Editing a nanobody against acidic phospholipase A2 5 from Naja sagittifera

Target sequence: NTYQFRNMIQCTVPSRSWWDFADYGCYCGCGSGTPVDDLDRCCQVHCNCYRQAGEISGCRPKFKTYTYECSGGTLTCKGDNNACAASSCDCDRLAAICFAGAPYNDNNYNIDLKARCN

Starting nanobody, numbered sequentially along the chain: DVQLVESGGGLVQPGGSLRLSCAASGFTIDRYIMGWFRQAPGKEREFIGAIVVNRGITFYAVSVKGRFTISRDNSKNTLYLQMNSLRPEDTAVYYCAAGRRLPPDTEGYDYWGQGTLVTVSS

Backbone model:
Amino acid sequence: NTYQFRNMIQCTVPSRSWWDFADYGCYCGCGSGTPVDDLDRCCQVHCNCYRQAGEISGCRPKFKTYTYECSGGTLTCKGDNNACAASSCDCDRLAAICFAGAPYNDNNYNIDLKARCN
Amino acid sequence: DVQLVESGGGLVQPGGSLRLSCAASGFTIDRYIMGWFRQAPGKEREFIGAIVVNRGITFYAVSVKGRFTISRDNSKNTLYLQMNSLRPEDTAVYYCAAGRRLPPDTEGYDYWGQGTLVTVSS
Repeated sequence: NTYQFRNMIQCTVPSRSWWDFADYGCYCGCGSGTPVDDLDRCCQVHCNCYRQAGEISGCRPKFKTYTYECSGGTLTCKGDNNACAASSCDCDRLAAICFAGAPYNDNNYNIDLKARCN
Repeated sequence: DVQLVESGGGLVQPGGSLRLSCAASGFTIDRYIMGWFRQAPGKEREFIGAIVVNRGITFYAVSVKGRFTISRDNSKNTLYLQMNSLRPEDTAVYYCAAGRRLPPDTEGYDYWGQGTLVTVSS
């Protein structure tokens, strides 16, 4: 779920708070248009991942509680997740890892979505 | 030249509901973090919740989660607080605030309204 994703972000990007990623680029907060940078591309992939996971009957990735672990710098989805939970967890895991490897540009926080995300 | 004006406060019985409004002028709210705070007599100002207007994402303090709802109408440049299941402990002056960046604490807000009084009493 979203709270678990926030904790994953805090685990993989301890130098920043999860809210730095809540309104970034065109896709961090999900949306449309051309991603503005590598971090925004991470968010685009995450949004598309949620769309695909949502194709599972009754699966709402933002709200689905899964089991995971962040230990010794390793973020792992556990094996006792059902199909929806496993997909949701993997979407969040891959995004949190992606965020850790992407530069953060303050100029891409809180952009004009109407002007820049067509 | 920025102004925030709260309205809709008043006296309400426990269990009742109120809807507060915050009309903004001098700026457009659409790219702001808009927050609600309250201050009871003799207490520090307490964060209630906020909305990232650009995305429509809301956060709430634990004390009000499930009872209060933040919304906005960008065409009217107005923030709303719907308060349900009100309790005597909700009695306070309610303030709206505007800032450009999270986290939604008092230091992150540049503009504040003058407040509207809500009294919850039988």

Every structure and outcome here is computed, and none is measured.

1. Problem: In CDR1, Arg31 hydrogen-bonds to target Asn110 and touches Ile111 and Asp112. In CDR3, Pro103 rests on target Trp19. Are R31Y and P103F likely to reinforce the interaction? Solution: No, it is likely undermined severely. No reliable binding pose emerges, and neither edit can be blamed alone. The starting sequence remains the working design, which changes only when edits are kept.

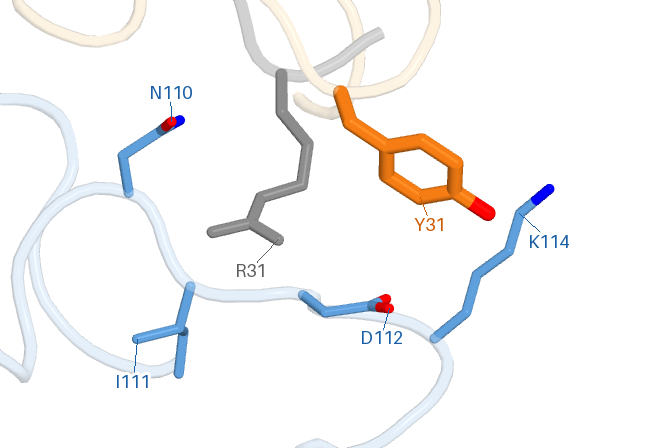
R31Y near target Asn110, Ile111 and Asp112, with the old side chain gray, the new one orange and target residues blue. The close-ups each come from a single predicted structure, whose polar contacts are dashed; the text goes by what most predictions agree on, which may be fewer bonds.

2. Problem: Asn54 in CDR2 hydrogen-bonds to target Asp23 and the Ile111 backbone, and touches Leu113. How does N54R stack up against the working design? Solution: Probably behind it on predicted binding. Arginine forms a salt bridge with target Asp23, but binder Arg31 and Val52 lose some contacts, so its bulk may unsettle its neighbors.

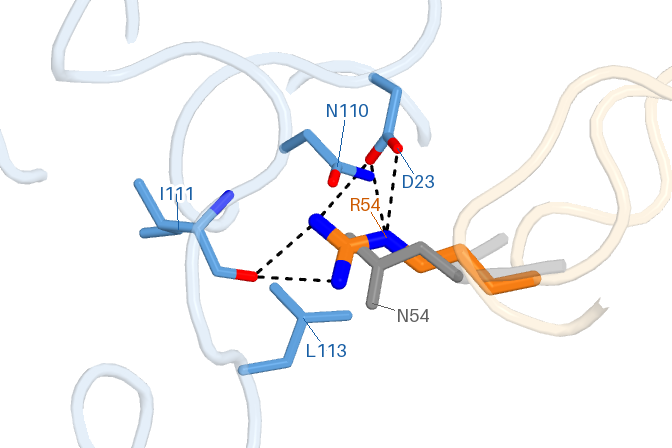
N54R beside target Asp23, Asn110, Ile111 and Leu113.

3. Problem: Binder Arg31 lies along target Asn110 to Asp112, and Leu102 in CDR3 touches target Trp19. Do R31H and L102F damage the interface? Solution: No, binding likely holds, though the edits are not kept. Histidine hydrogen-bonds to target Asn110, and the phenylalanine backbone to Trp19. Extra packing on that tryptophan may offset a hydrogen bond lost by binder Arg100.

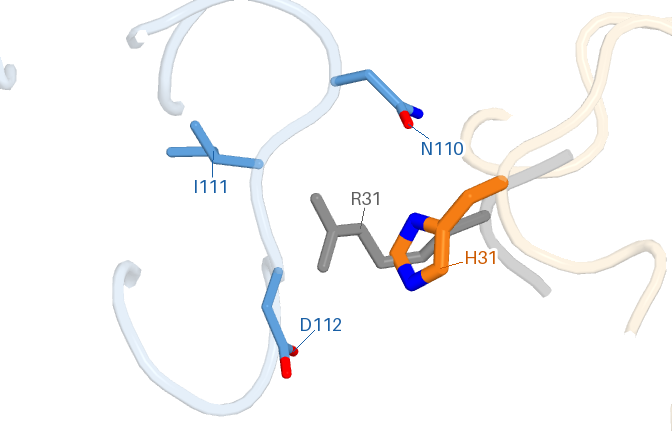
R31H beside target Asn110, Ile111 and Asp112.

4. Problem: Ile33 in CDR1 grazes target Tyr109, Val52 and Asn54 in CDR2 touch target Asp23, and Arg101 in CDR3 pairs with target Asp106. Are I33F, V52K, N54L and R101K together a gain, loss or wash? Solution: A large predicted loss. The binder has no dependable placement, and four simultaneous edits obscure the cause.

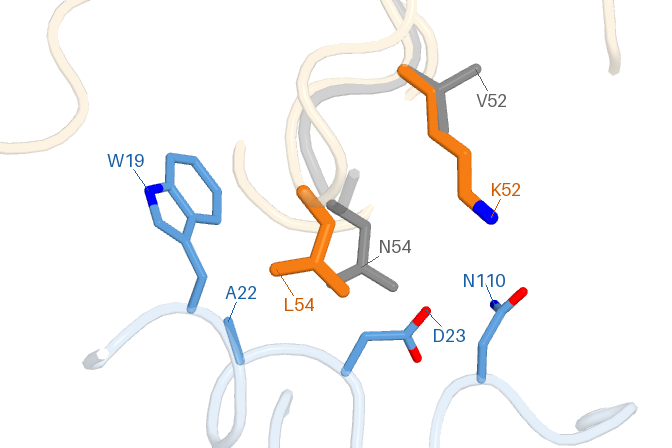
N54L and V52K with target Trp19, Ala22, Asp23 and Asn110, the old binder overlaid on the new pose.

5. Problem: Assume P103L replaces the binder proline resting on target Trp19. Is binding predicted to drop? Solution: Yes, it is predicted to drop sharply, leaving no trustworthy pose. Together with round 1, this suggests that the position has little room for a large hydrophobic side chain.

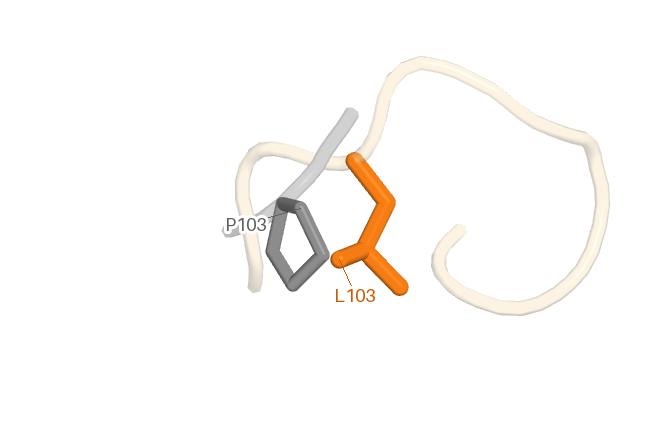
P103L, the old binder overlaid on the new pose, with no target residue near enough to draw.

6. Problem: Binder Arg31 hydrogen-bonds to target Asn110 and touches Ile111 and Asp112. Is R31M likely to reinforce the interaction? Solution: Yes, it is likely reinforced, and the edit is kept. Methionine touches only target Asp112. Binder Leu102 gains a backbone hydrogen bond to target Tyr109, and binder Arg101 escapes the like charge of target Arg16, although binder Asn54 releases target Asp23. The benefit may be indirect, since the methionine's own contact does not explain it.

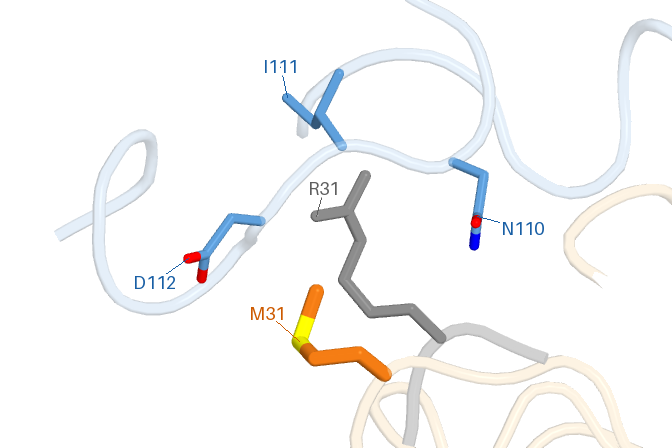
R31M beside target Asn110, Ile111 and Asp112.

7. Problem: Binder Met31 touches target Asp112, while binder Arg101 now pairs with target Asp20 and leans on Tyr109. How does M31D with R101L compare with the working design? Solution: Far behind it on predicted binding, with no settled pose. Adding a negative charge and removing a positive one near target aspartates could both hurt.

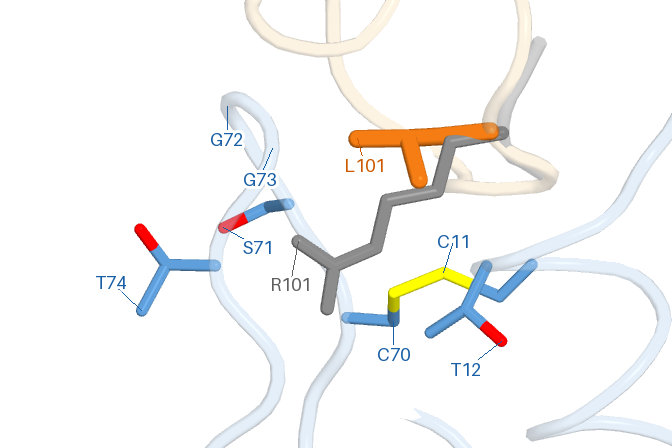
R101L with target Cys11, Thr12 and Cys70 to Thr74, the old binder overlaid on the new pose.

8. Problem: Binder Val52 sits against target Asp23. Does V52K damage the interface? Solution: Yes, binding likely suffers greatly. Yet lysine forms a salt bridge with target Asp23, hydrogen-bonds to Tyr109 and touches Trp19 and Ala22. Burying a long, charged side chain may cost more than these contacts repay, and binder Asn54 and Phe59 also lose packing.

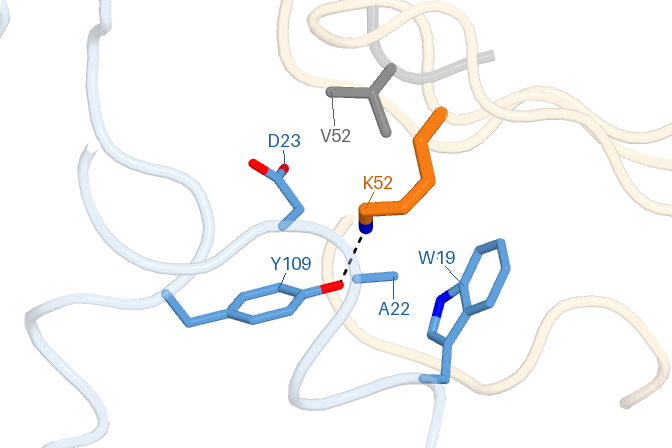
V52K among target Trp19, Ala22, Asp23 and Tyr109.

9. Problem: Binder Met31 contacts target Asp112, and binder Arg101 contacts target Asp20 and Tyr109. M31F with R101W: gain, loss or wash? Solution: A heavy predicted loss, without a credible pose. Removing the salt bridge to target Asp20 may contribute, as may the bulk of either ring.

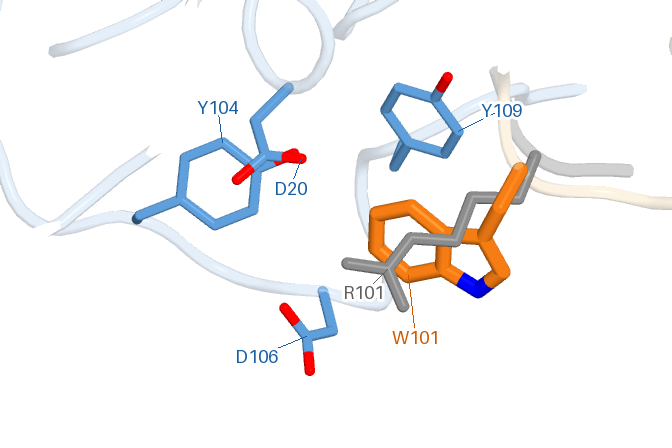
R101W near target Asp20, Tyr104, Asp106 and Tyr109.

10. Problem: Binder Asn54 touches target Leu113. Its CDR2 neighbor Arg55 forms a salt bridge with target Asp23 and hydrogen-bonds to the Gly25 backbone. With N54V and R55Q, is binding predicted to drop? Solution: Yes, a steep drop is predicted, and the pose becomes uncertain. Glutamine lacks arginine's charge and reach, a plausible cause, though valine may share the blame.

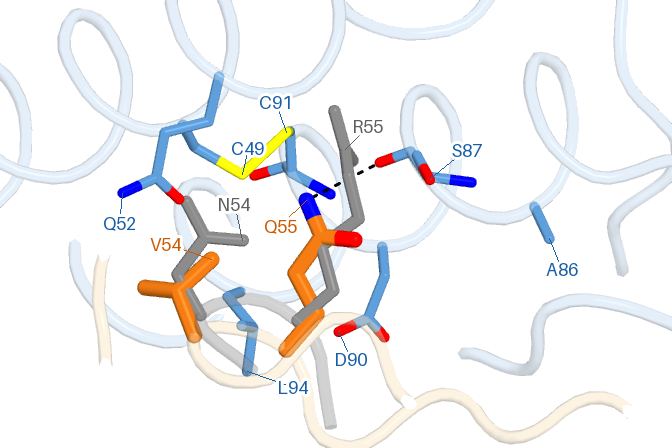
R55Q and N54V with target Cys49, Gln52, Asp90 and Leu94, the old binder overlaid on the new pose.

11. Problem: Binder Ile33 only brushes the target, while Val52, Arg101 and Leu102 meet target Asp23, Asp20 and Trp19, respectively. Are I33T, V52K, R101Y and L102F likely to reinforce the interaction? Solution: No, it is likely undermined. Lysine again pairs with target Asp23, but the other new residues make only glancing contact. Losing the CDR3 bonds to target Asp20 and Tyr109 may matter, as may burying the lysine.

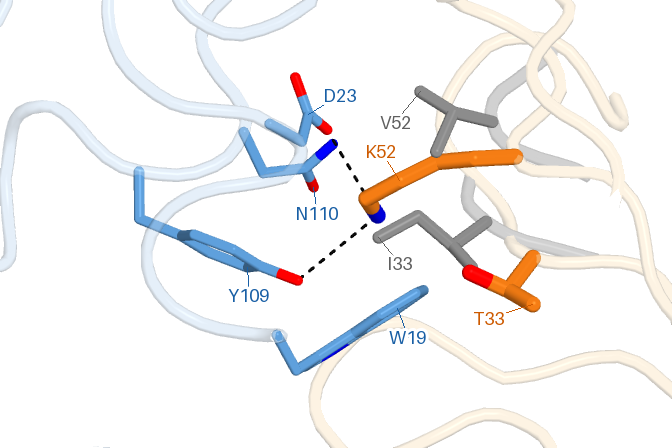
V52K and I33T near target Trp19, Asp23, Tyr109 and Asn110.

12. Problem: Binder Arg55 engages target Asp23 and Gly25, and Arg100 in CDR3 hydrogen-bonds to target Asn110. How does R55F with R100T stack up against the working design? Solution: Far behind it in the prediction, with no convincing pose. Phenylalanine cannot supply arginine's polar bonds, which fits round 10, but neither round isolates position 55.

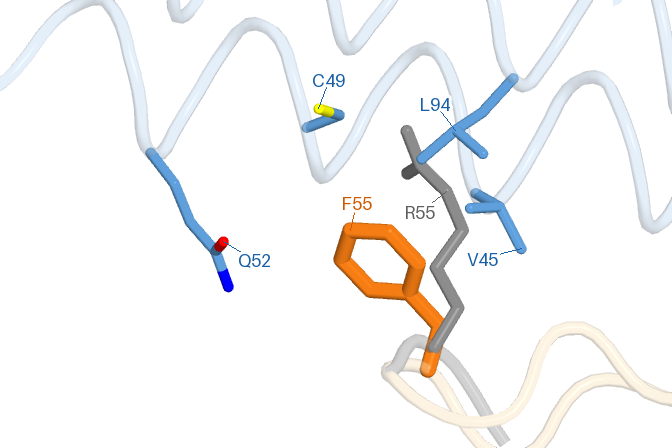
R55F with target Val45, Cys49, Gln52 and Leu94, the old binder overlaid on the new pose.

13. Problem: Binder Val52 and Asn54 touch target Asp23 and Leu113, respectively. Do V52I and N54Q damage the interface? Solution: No, binding likely benefits greatly, and both are kept. Isoleucine maintains the contact with target Asp23, while glutamine hydrogen-bonds to the target backbone at Ile111 and Leu113. Its extra methylene may bring the amide within reach, although this round does not separate the edits.

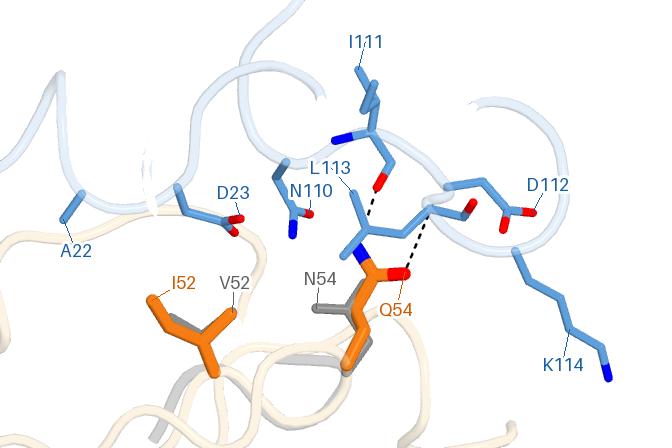
N54Q and V52I near target Ala22, Asp23, Ile111 and Leu113.

14. Problem: Binder Met31 contacts target Asn110 and Asp112, and binder Gln54 bonds to the backbone of target Ile111 and Leu113. M31R with Q54N: gain, loss or wash? Solution: A predicted loss. Arginine adds hydrogen bonds to target Asn110, and asparagine bonds to target Asp23 and Ile111 but misses the Leu113 backbone. That missing bond and reduced packing on target Trp19 may explain the decline.

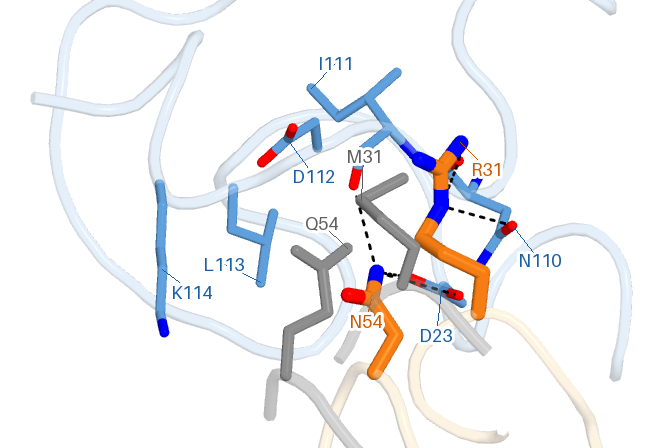
Q54N and M31R beside target Asp23 and Asn110 to Lys114.

15. Problem: Binder Met31 touches target Asp112 and bonds through its backbone to Asn110. Assume M31R is introduced alone. Is binding predicted to drop? Solution: No, it is predicted to stay level, and methionine remains. Arginine's salt bridge with target Asp112 brings no evident advantage. This points to Q54N as the costly edit in round 14.

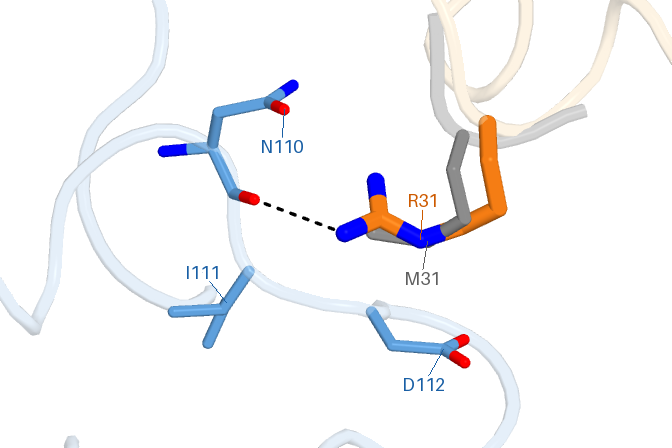
M31R beside target Asn110, Ile111 and Asp112.

16. Problem: The binder's Asp110, in CDR3, has no lasting contact with the target. Is D110T likely to reinforce the interaction? Solution: No, it is likely left as is, and the edit is set aside. Threonine also stays clear of the target, which probably explains the indifference despite small hydrogen-bond shifts elsewhere.

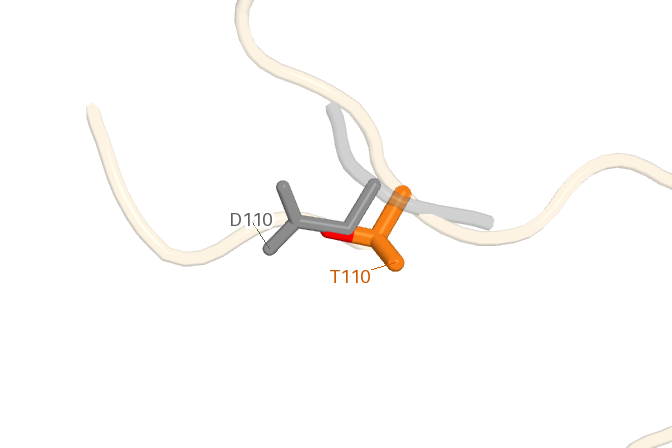
D110T, with no target residue near enough to draw.

17. Problem: Binder Met31 contacts target Asn110 and Asp112, and Ile57 in CDR2 touches target Gly29. In CDR3, Pro103 rests on target Trp19, while binder Gly108 has no stable partner. How does the variant with M31R, I57S, P103S and G108R compare with the working design? Solution: Slightly ahead on predicted binding, so all four are kept. Binder Arg31 hydrogen-bonds to target Asn110, while binder Ser57 and Arg108 make no persistent contact. The small Ser103 only skims target Trp19, which framework Phe47 now touches, perhaps compensating. No single edit can be credited.

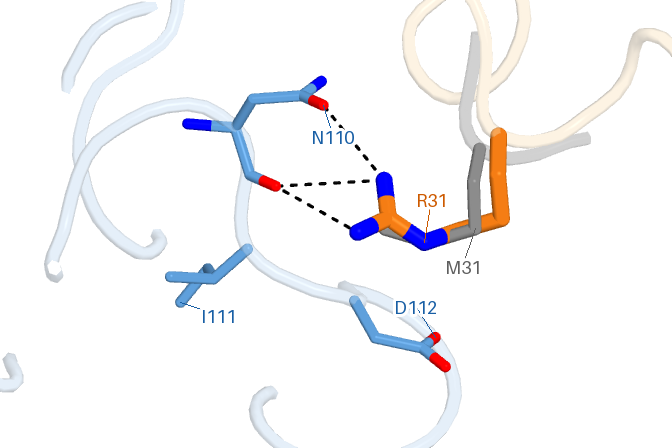
M31R with target Asn110, Ile111 and Asp112.

18. Problem: Phe59 in CDR2 lies against target Trp18 and Ala22, and binder Leu102 contacts target Trp19 and Tyr109. Do F59M and L102M damage the interface? Solution: Yes, binding likely suffers. Both methionines keep those partners and add target Trp19 and Ala22, respectively, so their contacts do not explain the loss. Ordering two flexible side chains may carry a cost.

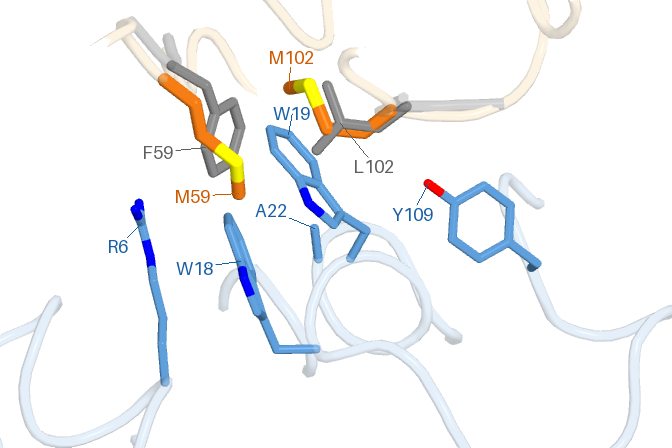
F59M and L102M near target Trp18, Trp19, Ala22 and Tyr109.

19. Problem: Binder Phe59 touches target Trp18 and Ala22. F59V: gain, loss or wash? Solution: A predicted wash, and phenylalanine stays. Valine nestles against target Trp18 and Trp19, suggesting that this hydrophobic contact does not require an aromatic ring.

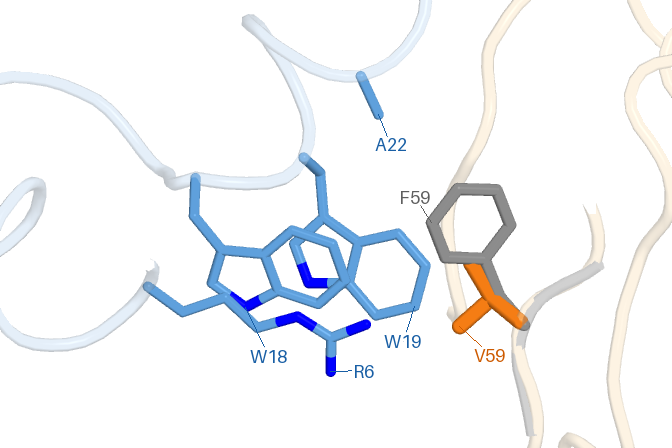
F59V near target Arg6, Trp18, Trp19 and Ala22.

The best design comes from round 17 and is predicted to bind far better than the start. With position 31 back to arginine, its net edits are V52I, N54Q, I57S, P103S and G108R.

Final sequence: DVQLVESGGGLVQPGGSLRLSCAASGFTIDRYIMGWFRQAPGKEREFIGAIIVQRGSTFYAVSVKGRFTISRDNSKNTLYLQMNSLRPEDTAVYYCAAGRRLSPDTERYDYWGQGTLVTVSS

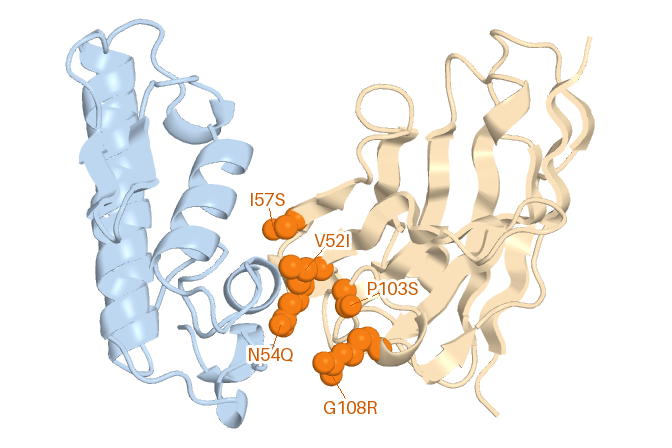
The whole final complex, with the target pale blue, the binder pale orange and side chains that differ from the start as orange spheres.

Against this target, the predictions favor a CDR2 with an uncharged, branched side chain such as isoleucine at 52, glutamine at 54 to reach the backbone of target Ile111 and Leu113, and arginine at 55 to engage target Asp23 and the adjoining loop. In CDR3 they favor Arg101 beside target Asp20 and Tyr109, although both arginines were only replaced alongside other edits. They also favor hydrophobic cover for target Trp18 and Trp19, from phenylalanine or valine at binder position 59 and leucine at 102. Once Ile52 and Gln54 are present, position 31 accepts methionine or arginine.

The predictions disfavor lysine at 52, large hydrophobic residues at 103, paired methionines at 59 and 102, and probably arginine at 54. An added salt bridge alone is no sign of stronger predicted binding.